# Side-chain changes in a minibinder against ribosomal protein mL49

The target was mL49 from Schizosaccharomyces, a protein of the large subunit of the mitochondrial ribosome. Its site comprised a strand surface with aromatic and polar side chains, bordered by loops carrying several basic residues and an exposed leucine.

Target sequence: MLFTRNCFGVLRHYSTGTSKSLPFIISRSKTANFPVYIDYKSGGNQVQTIIRRIEGDDNALLKKLITDLGISQADASINRLTKQISIKGNHSQRVKEWIQNHGF

Starting binder, a helical protein of 74 residues: NEEELLLRTLELVDKMPASEAVPLIIYMFDYFAKRGRKEFVSQMRLAFLDQADKEKYSAEVAEMERRYMEIMNQ

Structure prediction before any mutation:
């Protein structure tokens, strides 16, 4: 099985999903990782998932993300100064998978 | 104002080598913490984590994270 792998090992750098044009882009970090981070509030008792490096319509991104992940609108917000999305709780793995599935 | 200072600091951190960015970040951590702006301290931490290769700059990450947790626990 030298050249046969699960489908995840065949495609590098991009997804061949639908050709839908999204009104936003999420770019990788400087280290080529997903720009998704955990932040600790109130001495670590409250955690948030942060998404950075958003370009385009961040409201559209927020709406689609929380709809697709089943997250309450009350738990998610946009920091307008820094153009970042914050989500209450640790959703980092789900968000990274979502980003990957949309070809970012 | 403090919002513009934050944004300019984030721009500098994004462009600096990680070894040079940590002294600036820690200075600005103290600056914003004294002014009650812990949310800006958080933003500078995130900016550094976004640009630093954690394996290459593990000592710098640890130093910044230690200072961050000290500030956020006060």
């Amino acid at each position: 099985m030298l050249f046969t792998r699960n489908c995840f090992g065949v495609l590098r750098h991009y997804s061949t999903g639908t050709s839908k044009s999204l009104p936003f882009i999420i770019s990788r970090s400087k280290t080529a990782n997903f720009p998704v981070y955990i932040d600790y509030k109130s001495g670590g008792n409250q955690v948030q998932t942060i998404i950075r490096r958003i370009e385009g319509d961040d409201n559209a991104l927020l709406k689609k993300l929380i709809t697709d992940l089943g997250i309450s609108q009350a738990d998610a917000s946009i920091n307008r100064l820094t153009k970042q999305i914050s989500i209450k709780g640790n959703h980092s793995q789900r968000v990274k998978e979502w980003i990957q599935n949309h070809g970012f | 104002n403090e919002e513009e200072l934050l944004l300019r600091t984030l721009e500098l951190v994004d462009k600096m080598p990680a070894s040079e960015a940590v002294p600036l970040i820690i200075y600005m951590f103290d600056y914003f913490a004294k002014r009650g702006r812990k949310e800006f301290v958080s933003q500078m931490r995130l900016a550094f984590l976004d640009q630093a290769d954690k394996e290459k700059y593990s000592a710098e990450v640890a130093e910044m994270e230690r200072r961050y947790m000290e500030i956020m626990n006060q």

All structures and effects described here were computed rather than measured, and real binding may differ. Each mutant was made from, and compared with, the best design so far, called the reference.

## The basic loops and the strand edge

The first mutant combined R8L and Q51Y. Binder R8, in helix 1, had no lasting target contact, while Q51, in helix 3, lay against target K30. Predicted binding was essentially unchanged, and neither change was kept. L8 stayed clear of the target and Y51 still rested on K30, suggesting that the ring could stand in for glutamine.

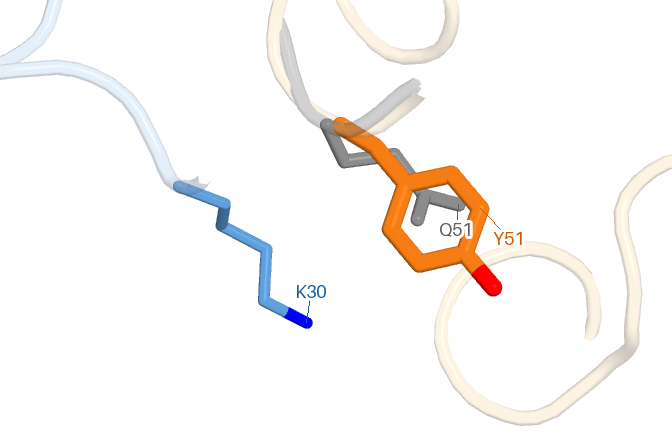
Q51Y beside target K30, with the old side chain in gray, the new one in orange and the target in blue. The close-ups each come from a single predicted structure, whose polar contacts are dashed; the text goes by what most predictions agree on, which may be fewer bonds.

Next came D14E and M72R. In helix 1, D14 made a backbone hydrogen bond to target K30 and a salt bridge with target R53; in helix 4, M72 grazed target Y40 and G43. Predicted binding was greatly improved, and this mutant became the reference. E14 kept both interactions and also leaned against K30. R72 hydrogen-bonded to the Y40 backbone despite the nearby positive charge of target K41, and binder Y68 gained packing and a hydrogen bond with Y40. Longer reach at position 14 and a new donor at 72 may both have helped, but their effects were not separated.

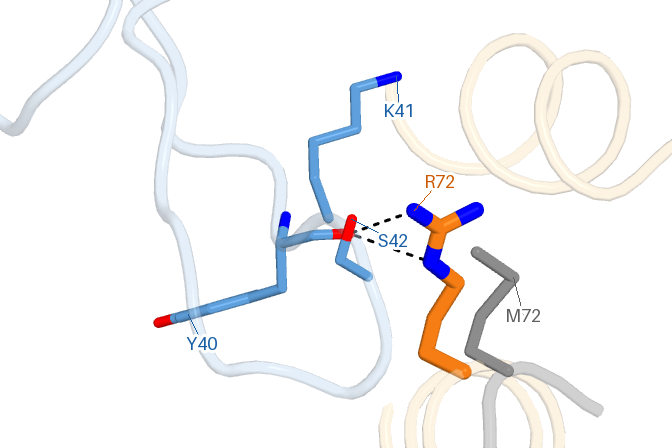
M72R with target Y40, K41 and S42.

Q51H replaced the binder glutamine lying against target K30. This mutant ranked lower. H51 only brushed target K30 and T31, and binder E14 lost its backbone hydrogen bond to K30. Since tyrosine had been tolerated here, the likely problem was looser contact with K30 rather than a ring as such.

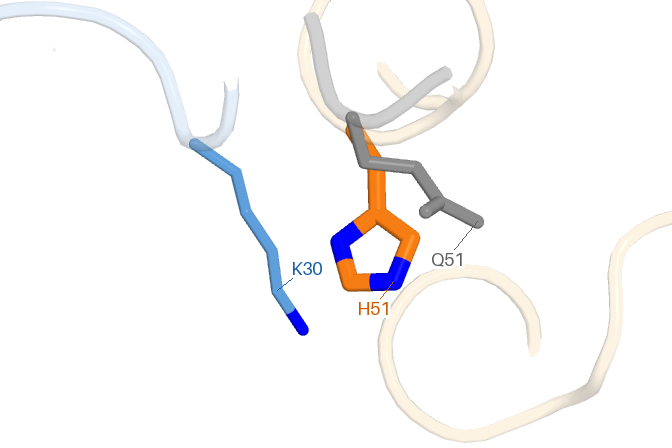
Q51H with target K30.

D50Y was paired with A52V. D50, in helix 3, formed salt bridges with target R52 and R53 and hydrogen bonds with target Y37 and the K30 backbone; the binder loop residue A52 grazed target T31. The pair was predicted to be severely damaging. Y50 found hydrogen bonds to the backbone of target S27, R28 and S29, and V52 made a backbone hydrogen bond to target N33, but the salt bridges from position 50 were gone. The new contacts probably could not replace a carboxylate beside two arginines, although A52V may have contributed.

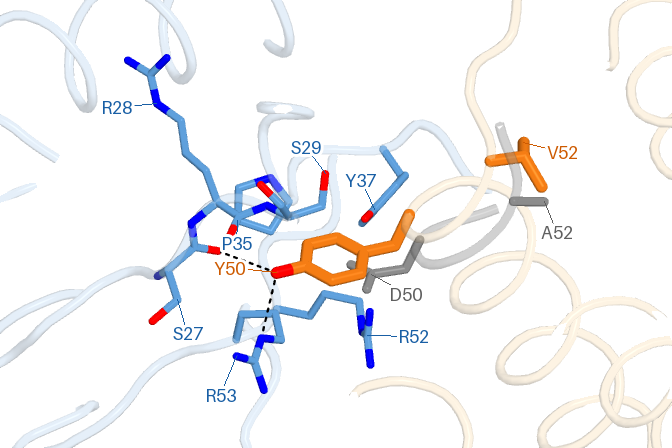
D50Y and A52V with target S27, R28, S29, P35, Y37, R52 and R53.

E14F put an aromatic ring in place of the binder glutamate that engaged target K30 and R53. Predicted binding was much weaker. F14 made no persistent contact, and binder E3 and L7 came away from target L81. Losing the acidic anchor apparently loosened helix 1 along its length.

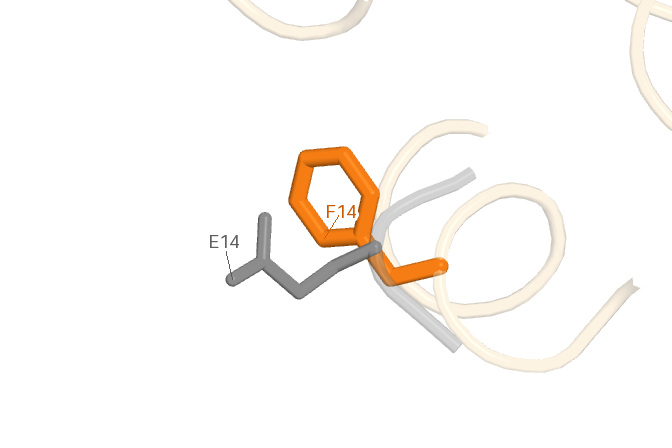
E14F, with the old binder laid onto the new pose and no target residue near enough to be drawn.

## Helices 3 and 4 across the strands

Q43N and A52I were introduced together. Q43, in helix 3, sat against target T82 and hydrogen-bonded to target Q84, while binder A52 lightly touched target T31. The changes were expected to hurt considerably. N43 still met T82 but lost the bond to Q84, and I52 added no contact. Helix 1 also lost its packing with target L81 and its salt bridge with target R53. Asparagine may have been too short to reach Q84, though the bulkier loop residue could share the blame.

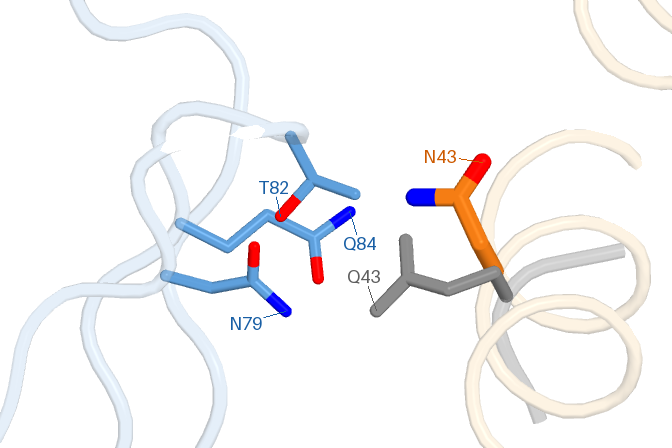
Q43N with target N79, T82 and Q84.

Another mutant carried D50E and Y68R. Binder D50 paired with target R52 and R53, and Y68, in helix 4, hydrogen-bonded to target D39 and the Y40 backbone. It ranked far lower. The binder could not be placed reliably, so no new contacts could be read. A longer acid might have fitted poorly at position 50, or the tyrosine's interactions might have been missed.

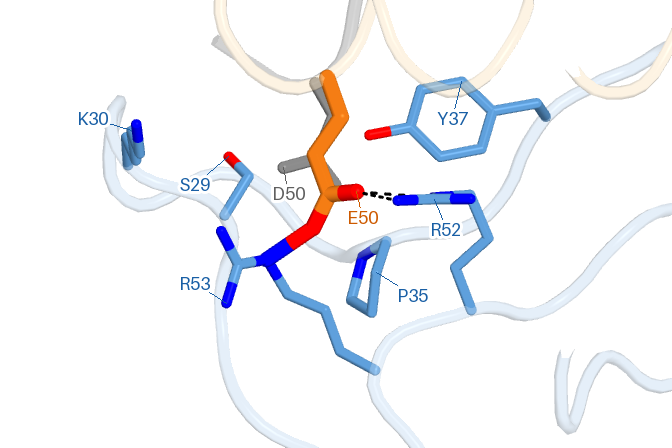
D50E with target S29, K30, P35, Y37, R52 and R53.

R72W exchanged the binder arginine that hydrogen-bonded to the backbone of target Y40. Predicted binding was reduced. W72 spread over target Y40, K41, S42 and G44, but neither it nor binder Y68 bonded to the Y40 backbone. This edge of the site seemed to reward hydrogen bonding over added nonpolar surface.

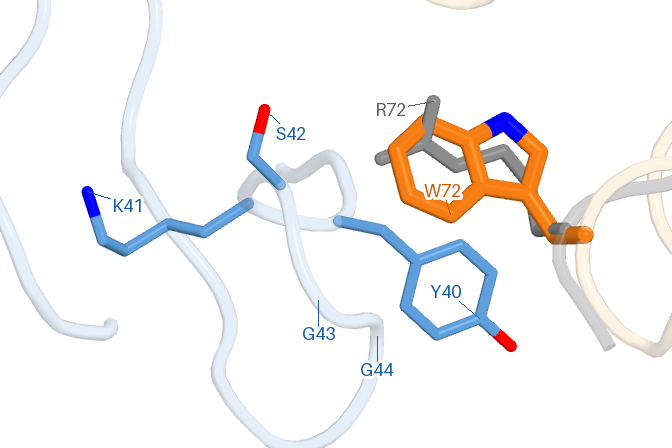
R72W with target Y40, K41, S42, G43 and G44.

Q43Y and R45K both altered helix 3, where Q43 contacted target T82 and Q84 and R45 hydrogen-bonded to the backbone of target I38. Together they were predicted to be damaging. Y43 stayed against T82 but bonded to target N79 instead of Q84. K45 had no stable partner, and binder Y68 and M69 lost contacts with target Y40. Lysine, shorter and with fewer donors than arginine, may have failed to hold the strand edge, but its effect was not isolated.

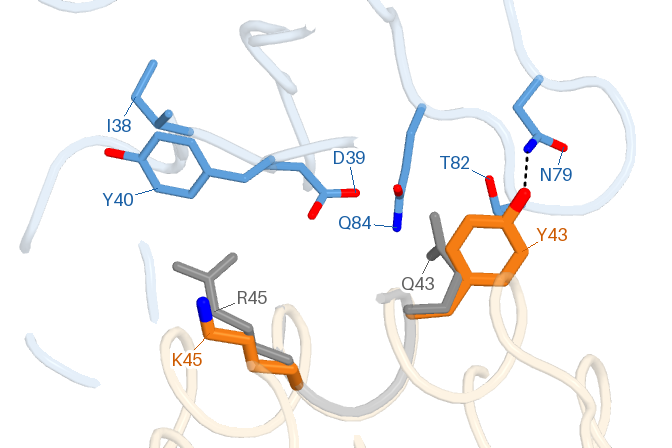
Q43Y and R45K with target I38, D39, Y40, N79, T82 and Q84.

## The L81 loop and neighboring positions

F40I was combined with D53E. F40, in helix 3, lay against target L81, and the binder loop residue D53 skimmed target T31. Predicted binding was weaker. E53 remained just as peripheral, whereas I40 no longer reached L81. Binder E3 and L7 also left L81, and E14 lost its salt bridge with target R53. This pattern pointed to the smaller residue at position 40 as the likelier cause.

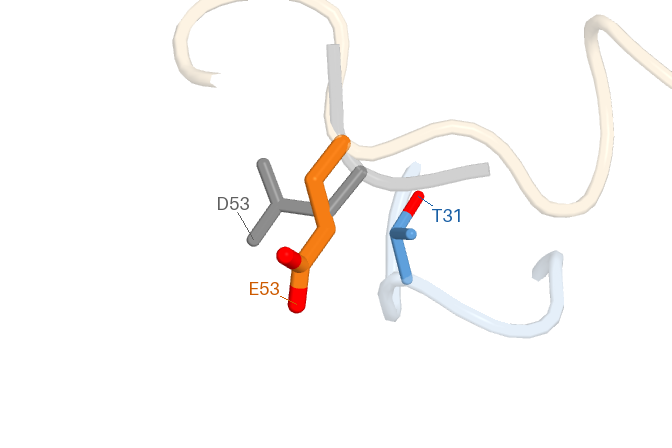
D53E with target T31.

L10M changed a helix 1 leucine that had no regular contact with the target. It was predicted to be tolerated, without a clear gain, and was not kept. M10 only brushed target R52 and Q84, presumably too lightly to matter.

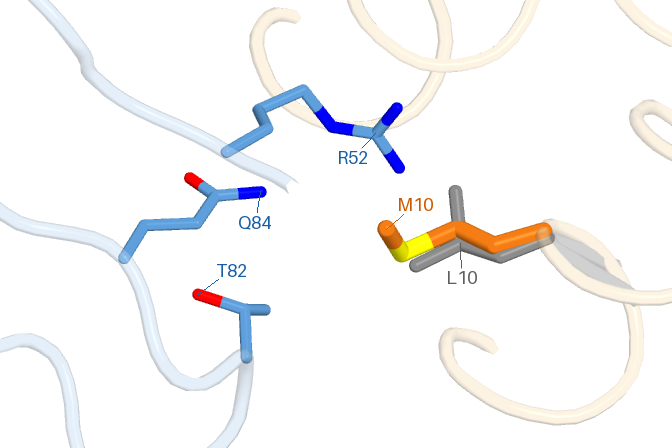
L10M with target R52, T82 and Q84.

A47P replaced a helix 3 alanine in slight contact with target R52. Predicted binding was sharply reduced, and no dependable arrangement of the complex emerged. Proline lacks the amide hydrogen needed within a helix, so it probably distorted the segment carrying binder L46, L49 and D50.

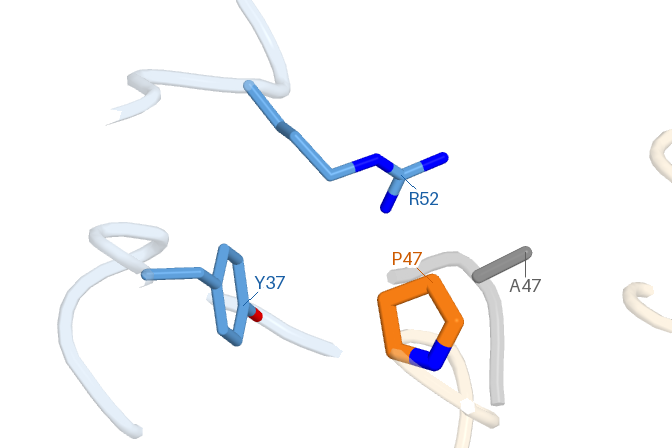
A47P, laid onto the earlier design's pose, with target Y37 and R52.

K15I and Q43S followed. K15, in helix 1, grazed target K30, and binder Q43 engaged target T82 and Q84. The combination was expected to hurt. I15 had no consistent contact, and S43 merely skimmed target N79, T82 and Q84. Binder L49 and Y68 also lost contact with target Y37 and Y40, respectively. Loss of the Q84 hydrogen bond was again a plausible cause, although K15I could not be excluded.

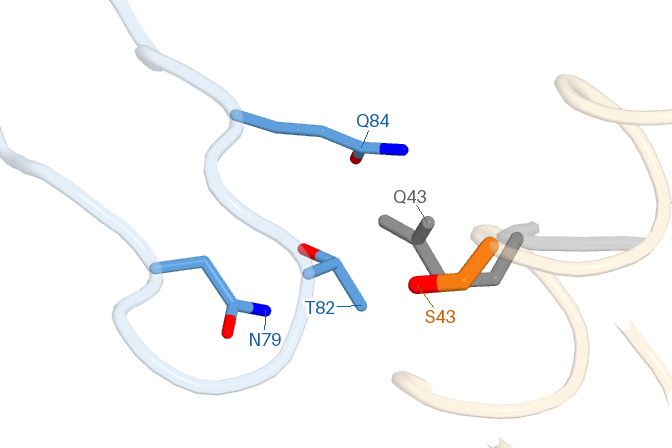
Q43S with target N79, T82 and Q84.

T9S removed a methyl group from a helix 1 residue with no lasting target contact. This mutant ranked higher and became the reference. S9 did not engage the target either, although binder R45 gained a salt bridge with target D39. That bridge had also appeared in several lower-ranked mutants, so the contacts did not explain the gain.

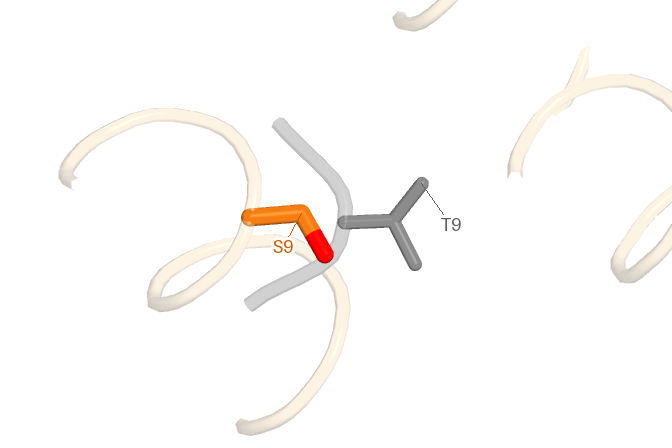
T9S, with no target residue close enough to be drawn.

F40V replaced the binder phenylalanine, which in this reference touched target L81 only lightly. The change was predicted to be strongly damaging. V40 held no target contact, and binder L7 left L81. Binder E14 gained a salt bridge with target K30 but lost its backbone bond to that residue and its bridge to target R53. As with F40I, the results suggested that the large ring helped to position helix 1.

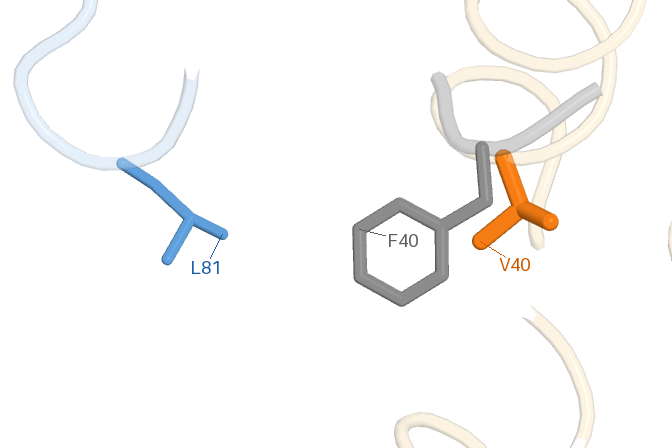
F40V with target L81.

Q43F was made together with R72N. Binder Q43 lay against target T82 and bonded to Q84, while binder R72 bonded to the backbone of target Y40. Predicted binding was far weaker. The modelled complex was too uncertain to assign contacts. Phenylalanine cannot make glutamine's side-chain hydrogen bond and asparagine lacks arginine's reach, so either change could have been responsible.

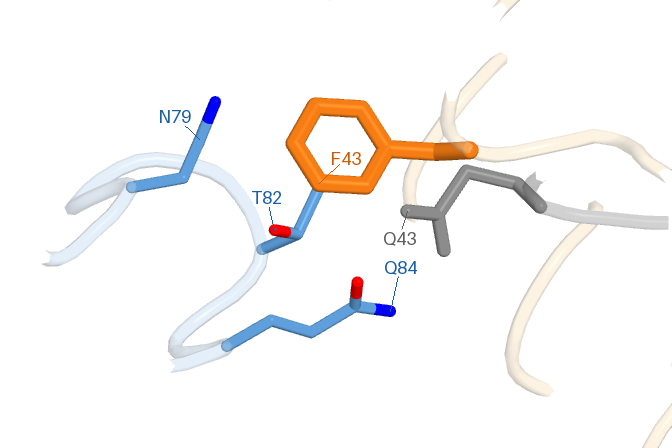
Q43F with target N79, T82 and Q84.

## The whole interface

The best design carried T9S, D14E and M72R. It ranked far higher than the starting binder, and its interface was predicted with confidence.

Final sequence: NEEELLLRSLELVEKMPASEAVPLIIYMFDYFAKRGRKEFVSQMRLAFLDQADKEKYSAEVAEMERRYMEIRNQ

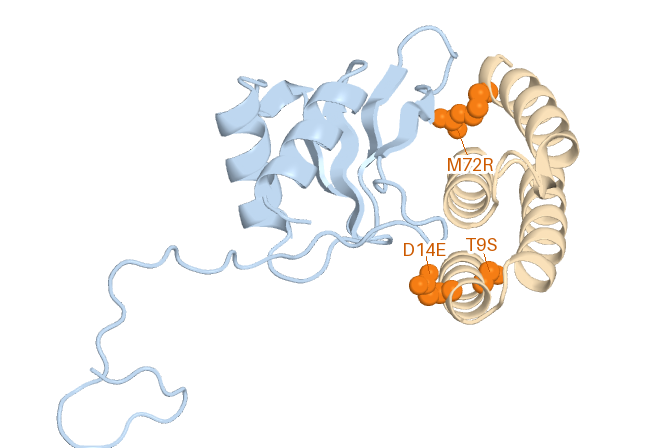
The final complex, with the target in pale blue, the binder in pale orange and the side chains changed by T9S, D14E and M72R as orange spheres.

The predictions favored acidic binder residues facing the target's basic loops: aspartate at 50 against R52 and R53, and glutamate at 14 against K30 and R53. Nearby, binder L46 and L49, which were never varied, covered target Y37, and position 51 accepted glutamine or tyrosine against target K30 more readily than histidine. Along target I38 to Y40, the preferred binder residues were the hydrogen-bond donors R45, Y68 and R72. Around target L81 to Q84, they were a large aromatic at 40 and glutamine at 43. Binder positions 43, 45, 50 and 68 were changed only in double mutants, so those preferences were less certain, and serine at 9 was favored for no evident reason.

The predictions argued against replacing the acidic anchors with aromatics, shrinking binder F40, placing proline within helix 3, or trading well-placed hydrogen bonds for bulk.